Mutating a minibinder against a Thalassomonas response regulator

The target is a response regulator from Thalassomonas, or possibly one domain of it.

Target sequence: MFKVMIVDDSEICLKTVHNLLNKQLDFPVSFSTFLSGREAKERFIFIQPDLVITDIYMPEFNGFELITYIKELTKTPILALSSGIFACGNGRGGERGSAESALEQAIEKGADYTLCKADMTNGLTPLVNKIYQQSLVLN

Starting binder sequence: MIEKVEFEAWKDDDGEVRIKSIKFDDDGSKSVEAFAKSLDDFLEAIVLLFVYYLIDLRQIKNKEEIREKGIEIYEKAKNEGKSAELTVNF

In silico complex, binder last:
């Protein structure tokens, strides 16, 4: 069973990602959700997820630290999510500044994929499907 | 078809702002509740609730108006302790 770990300090983000994938994916998936990067770090070895979906900016142990930790251990695919405030990508920056810079830094730390939260409705499921299909080829 | 999404904001017993959304479509309604630790979290929650309802944000033309109203209802909840609402029609 394909195992997805979701990490975000926003409860609604965890619900949204889980709900979207659970409704739209057509293969069996097991979800593990975490409100903190530290808890996700501590559980990673026990869960051994096939995909990690993580926010970048989280308190205490952030997404950059989580990405670095995971990539030192395994080649597990990592999808980094950026801010969901009304402007992403080529749009005007949101009140939290540029999501593009955060995504670029996530790639530098080892993230394999990036996605703006505002683009998840149409972007998330196809990306997860691509990652899943790639996992079947490697196994 | 989605007809509208309503957002309600209020301050809970711990002083944290809560958000409740209700999606209305041809088949009825569905509601979701969350909390926000800051104005930025509140505005992000509105975006995430649209995504939760499978709404493509690129099709929303009045984003700045929604953002401005979101700020208004957050401030009413946070500073005045009053329940306040925002409606987005489709």
């Amino acid at each position: 069973m394909f195992k997805v770990m979701i990490v975000d300090d926003s409860e609604i983000c965890l619900k949204t990602v889980h709900n979207l994938l659970n409704k739209q994916l057509d293969f069996p998936v097991s979800f593990s959700t975490f409100l903190s990067g530290r808890e996700a770090k501590e559980r990673f070895i026990f869960i051994q997820p096939d995909l990690v979906i993580t926010d970048i900016y989280m308190p205490e142990f952030n997404g950059f630290e989580l990405i670095t930790y995971i990539k030192e251990l395994t080649k597990t695919p990592i999808l980094a999510l950026s801010s969901g405030i009304f402007a992403c990508g080529n749009g005007r920056g949101g009140e939290r500044g540029s999501a593009e810079s955060a995504l670029e830094q996530a790639i530098e730390k080892g993230a394999d994929y990036t996605l703006c939260k505002a683009d998840m409705t149409n972007g998330l499921t196809p990306l997860v499907n691509k990652i899943y299909q790639q996992s079947l080829v490697l196994n | 078809m989605i007809e509208k999404v309503e957002f309600e904001a209020w301050k809970d017993d711990d002083g944290e702002v809560r958000i409740k959304s209700i999606k209305f479509d041809d088949d009825g309604s569905k509601s979701v509740e969350a909390f926000a630790k800051s104005l930025d979290d509140f505005l992000e929650a509105i975006v995430l609730l649209f995504v939760y309802y499978l709404i493509d944000l690129r099709q929303i033309k009045n984003k700045e108006e929604i953002r401005e109203k979101g700020i208004e209802i957050y401030e009413k909840a946070k500073n005045e302790g009053k329940s306040a609402e925002l409606t987005v029609n489709f």

All structures and binding changes here come from computational prediction, not laboratory measurement.

Step 1 is E44Q+L48K, in the binder's first helix. Were the binder to take on this pair, the predicted result would be a large loss of binding, so the starting design remains the incumbent. E44 forms a salt bridge with target K117, and L48 packs against target I12, C13 and K117. The variant has no reliable placement, but removing a negative charge and adding a positive one beside the target's lysine is plausibly costly.

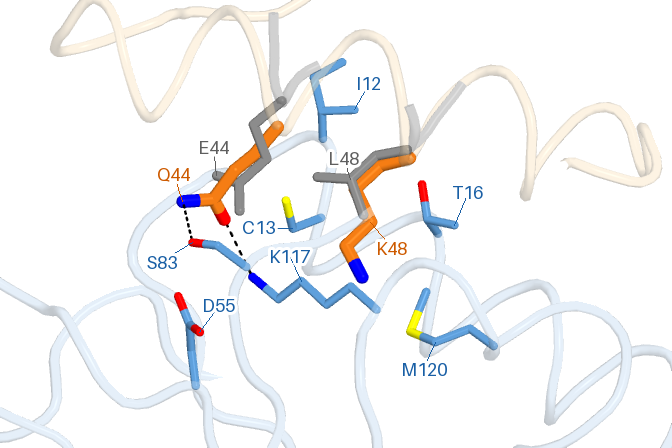
E44Q+L48K near target I12, C13 and K117, with old side chains gray, new ones orange and target residues blue. These views use one predicted model apiece and draw its polar contacts as dashes; some don't hold up in repeat predictions, and the text doesn't count them.

Step 2 is D56E+K63E. Where these mutations are made, predicted affinity falls sharply. D56, in a binder loop, hydrogen-bonds to target N122, while K63, in the second helix, lies against target F86. The variant cannot be docked with confidence. A longer acid might misplace the hydrogen bond, or glutamate might suit the aromatic ring less well than lysine.

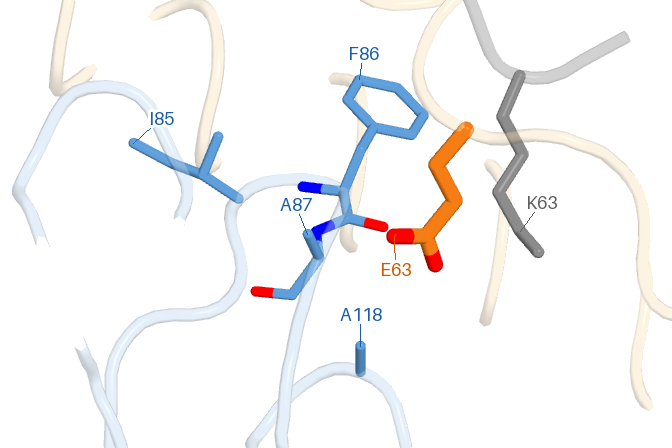
K63E overlaid on the incumbent's pose, near target I85, F86 and A87.

Step 3, V51L+L57Y, may render the binder less potent than the incumbent, the model suggests. V51 in the first helix packs against target T16 and M120, but leucine keeps only M120. L57 in the loop rests on target A118, whereas tyrosine merely grazes target F86. Binder V47 and I66 also lose contacts, so despite gains elsewhere, the larger side chains seem to disturb the fit.

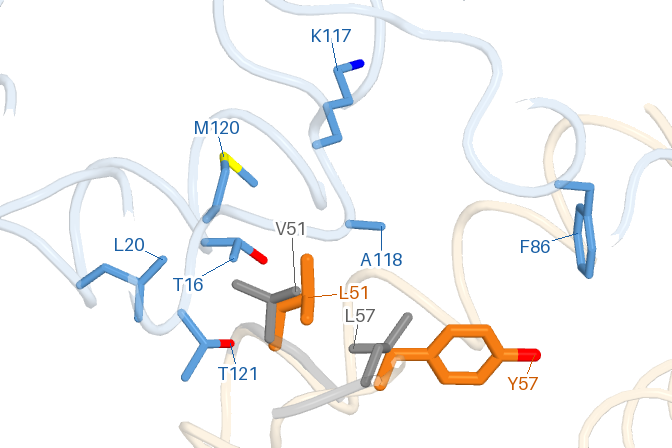
V51L+L57Y with target T16, F86, A118 and M120.

Step 4 is L43F+L54T. In this variant, the binder's predicted hold is essentially unchanged, and the incumbent stays. Binder L43 only brushes target F86, and phenylalanine finds no lasting partner. Binder position 54 skims target L20, Q24 and T121 as either leucine or threonine. Such marginal contacts probably leave little to lose.

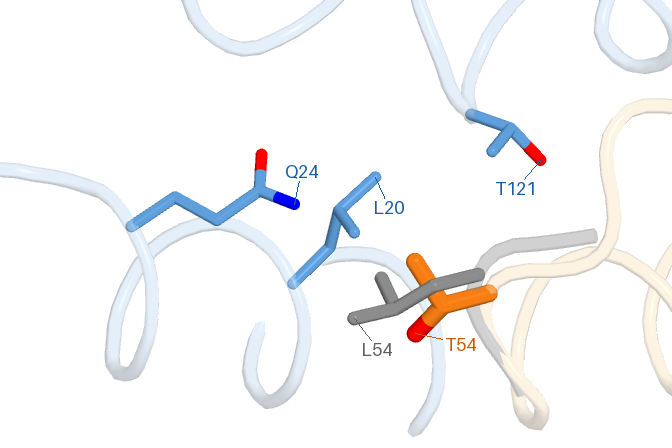
L54T beside target L20, Q24 and T121.

Step 5 is D40V+K63Y. Per the model, it probably impairs recognition of the target. Binder D40 has no stable contact, and valine barely reaches target I85. Tyrosine packs against target F86, as K63 does, and binder L54 gains a contact with target L20. These contacts do not explain the decline.

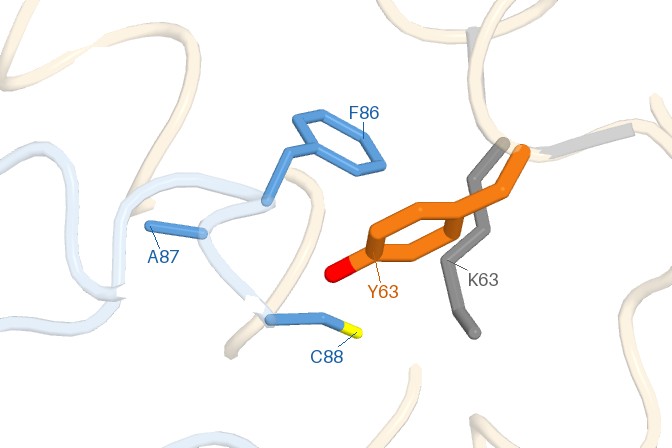
K63Y with target F86, A87 and C88.

Step 6 is V32E+F35K, in the binder's third strand. With these mutations, the expected result is improved binding, and the variant becomes the incumbent. V32 hardly touches target I12, but glutamate forms a salt bridge with target K15. Replacing F35 gives up only a glancing contact with target E11, and binder A34 now packs against target I12. The new charge pair is a likely contributor, though neither mutation is tested alone.

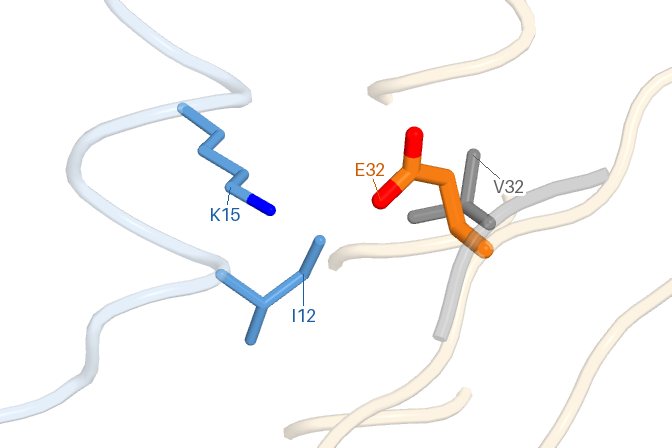
V32E beside target I12 and K15.

Step 7 is E32V+V51N. Where this pair is introduced, computed affinity drops steeply. Restoring valine at binder position 32 removes the bridge to target K15. Binder V51 now packs against target T16, L20 and M120, and asparagine retains only M120, while hydrogen-bonding to target T121 and the backbone of target K117. Those bonds apparently cannot repay the combined losses.

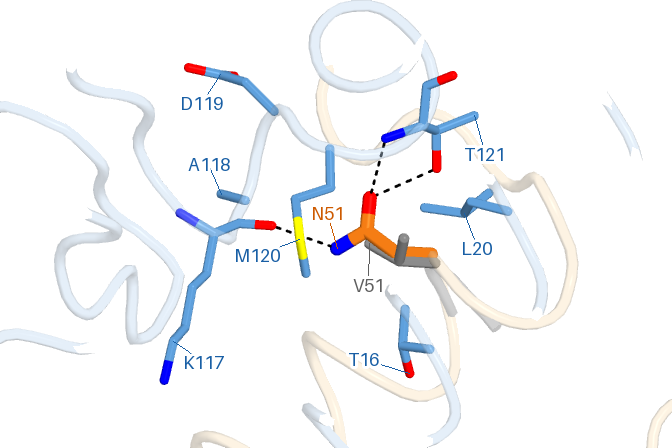
V51N among target T16, L20, K117, M120 and T121.

Step 8, D56R+R67Q, is predicted to leave the binder far less potent than the incumbent. Arginine at binder position 56 leans on target T121 and loses the hydrogen bond to target N122. In the second helix, R67 lies against target F86, but the shorter glutamine only brushes target I85 and R96. Either lost interaction could matter.

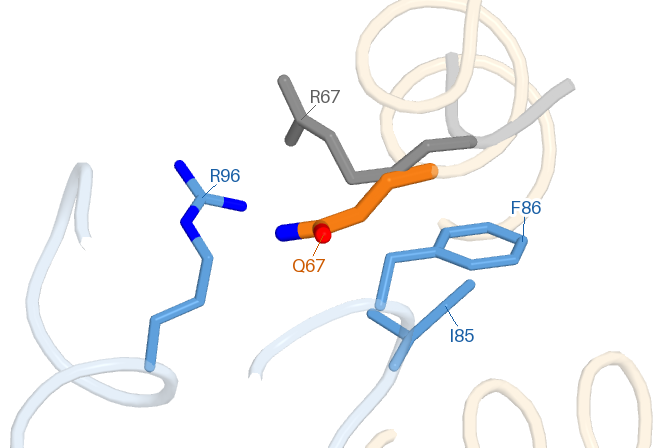
R67Q near target I85, F86 and R96.

Step 9 is V47E+V51N, both in the first helix. In this variant, the modelled hold on the target is much weaker. Binder V47 packs against target A118. Glutamate keeps that contact and hydrogen-bonds to the backbone of target G84, I85 and F86, while N51 again trades target T16 and L20 for hydrogen bonds. Polar groups must shed water to enter an interface, and that cost may exceed what the bonds return.

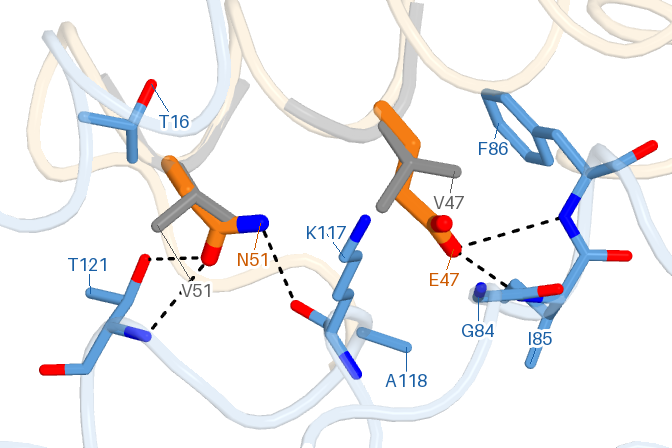
V47E+V51N with target T16, G84, I85, F86, K117 and T121.

Step 10 is A45S+V51N. According to the model, recognition probably suffers. Binder A45 has no persistent contact, and serine just reaches target I12. N51 bonds to target K117 and T121 but leaves target T16 and L20. Since position 45 hardly participates, the asparagine is the likelier cause.

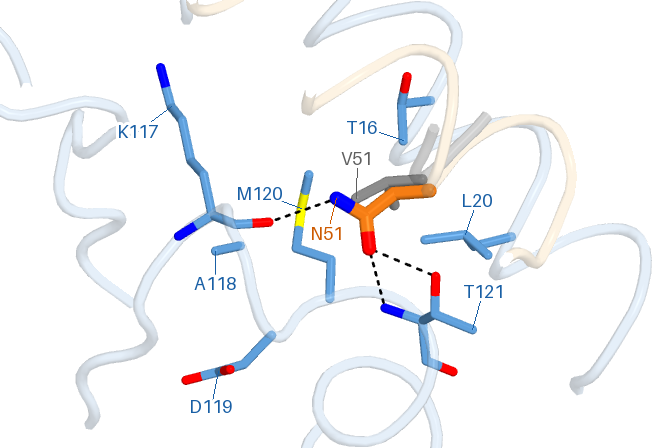
V51N with target T16, L20, K117 and T121.

Step 11 is A45S+V47E. Were the binder to adopt it, the prediction would be a loss of binding. S45 again skims target I12. E47 gives up valine's packing on target A118 and bonds to the backbone of target I85 and F86. With binder V51 intact, suspicion falls on placing a charge against this largely nonpolar loop.

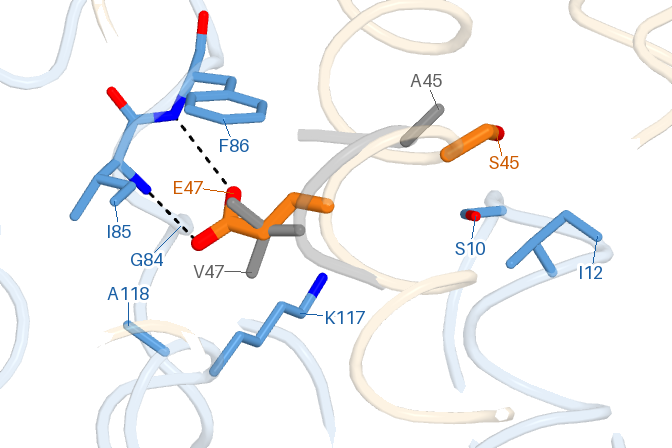
A45S+V47E near target I12, I85, F86 and A118.

Step 12 is V47E+I66V. Where both are made, predicted affinity slips. E47 touches target G84, F86 and A118 and bonds to the backbone of target I85. In the second helix, I66 has no steady contact in this incumbent, whereas valine packs against target F86. The added contacts again seem insufficient to offset an uncompensated charge.

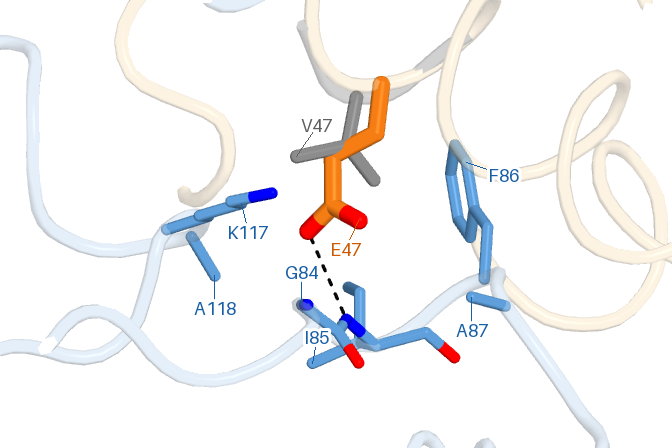
V47E with target G84, I85, F86 and A118.

Step 13, V51Q+L57P, may leave the binder about as potent as the incumbent in the model, and is not kept. Glutamine loses target T16 and L20 but packs against target A118 and M120 and bonds to the backbone of target K117, M120 and T121. Proline retains leucine's contact with target A118, and binder R58 gains a salt bridge with target D119. Glutamine may fit better than asparagine, or proline may mask its cost.

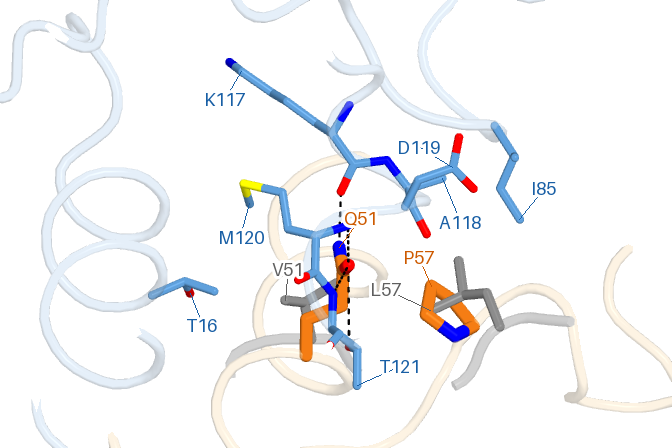
V51Q+L57P with target K117, A118, D119, M120 and T121.

Step 14 is L43E+L49E, in the first helix. In this variant, the computed hold is far weaker, and no trustworthy binding pose emerges. Binder L43 has no regular contact, but L49 packs against target I12. Glutamate is a poor partner for isoleucine, and the two new charges might also unsettle the binder's fold.

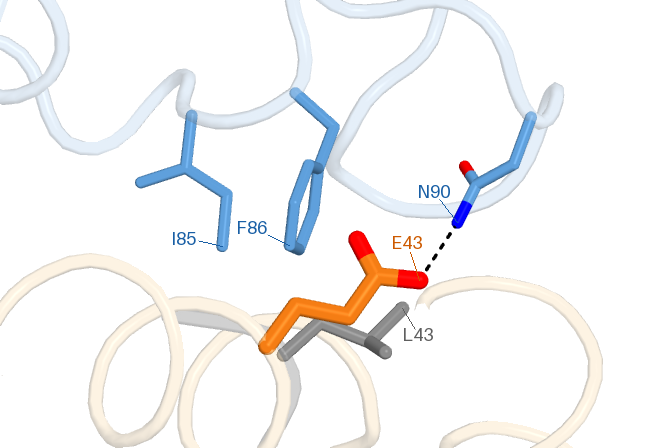
L43E near target I85, F86 and N90.

Step 15 is L49M+L57P. Per the model, it probably enhances recognition, and it becomes the incumbent. Methionine preserves the packing on target I12, and proline that on target A118. The gains lie elsewhere: binder R58 pairs with target D119, binder K63 packs against target I85, and binder R67 bonds to the backbone of target F86. Proline may stiffen the loop favorably, but its share cannot be separated from methionine's.

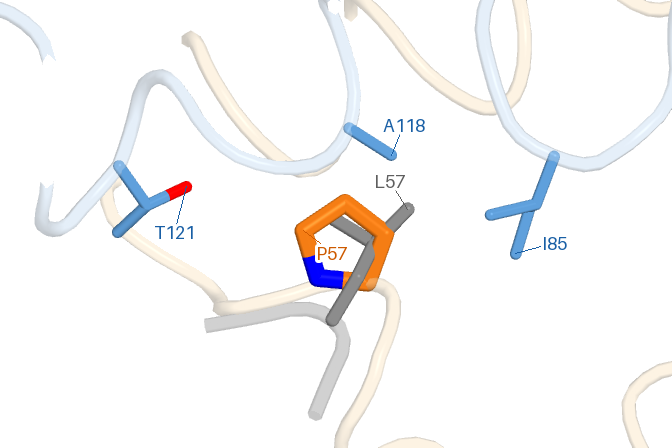
L57P beside target I85, A118 and T121.

Step 16 brings V47E+V51N to this incumbent. The predicted result is a loss of binding. E47 keeps valine's contacts with target F86 and A118 and bonds to the backbone of target I85. N51 bonds to target K117 and T121 but abandons target T16 and L20. As in step 9, the nonpolar valines appear to suit these sites better.

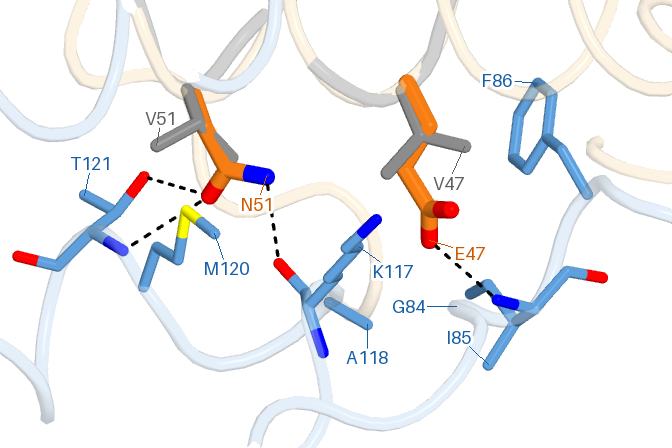
V47E+V51N with target I85, F86, K117, M120 and T121.

Step 17 is V47E+D56P. Where these are introduced, expected affinity plunges. E47 sits much as in step 16, while proline loses the hydrogen bond from binder D56 to target N122. Backbone hydrogen bonds involving binder L48 and I55 disappear too, as does the bridge from binder R58 to target D119. Proline here may distort the loop and its surroundings.

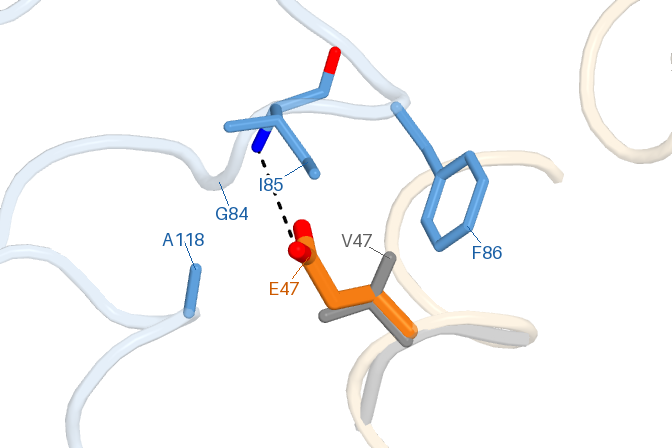
V47E near target G84, I85, F86 and A118.

The best design is the incumbent from step 15, carrying V32E+F35K+L49M+L57P. It is predicted to bind far better than the starting design, with a confidently modelled interface.

Final binder sequence: MIEKVEFEAWKDDDGEVRIKSIKFDDDGSKSEEAKAKSLDDFLEAIVLMFVYYLIDPRQIKNKEEIREKGIEIYEKAKNEGKSAELTVNF

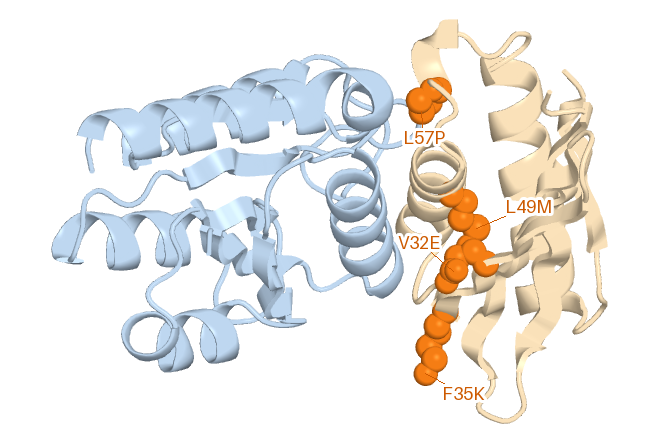
The final complex, with the target pale blue, the binder pale orange and side chains that differ from the start as orange spheres.

Because mutations come in pairs, preferences at single positions are inferences. The predictions favor a nonpolar center on the binder's first helix: V47 against target F86 and A118, L48 against target I12 and C13, M49 against target I12, and V51 against target T16, L20 and M120. Binder Y52 and I46, never varied, extend this surface, and the long side chains of binder K63 and R67 join I66 around target F86.

Around that center, the predictions favor matched polar partners: binder E32 for target K15, E44 for target K117, R58 for target D119, and the short D56 for target N122, with proline at binder position 57 resting on target A118. They disfavor charges at binder positions 47 to 49, asparagine at 51, larger side chains at 51 and 57 together, and replacing D56. At the center, additional hydrogen bonds appear to be a poor reason to give up well-fitted nonpolar packing.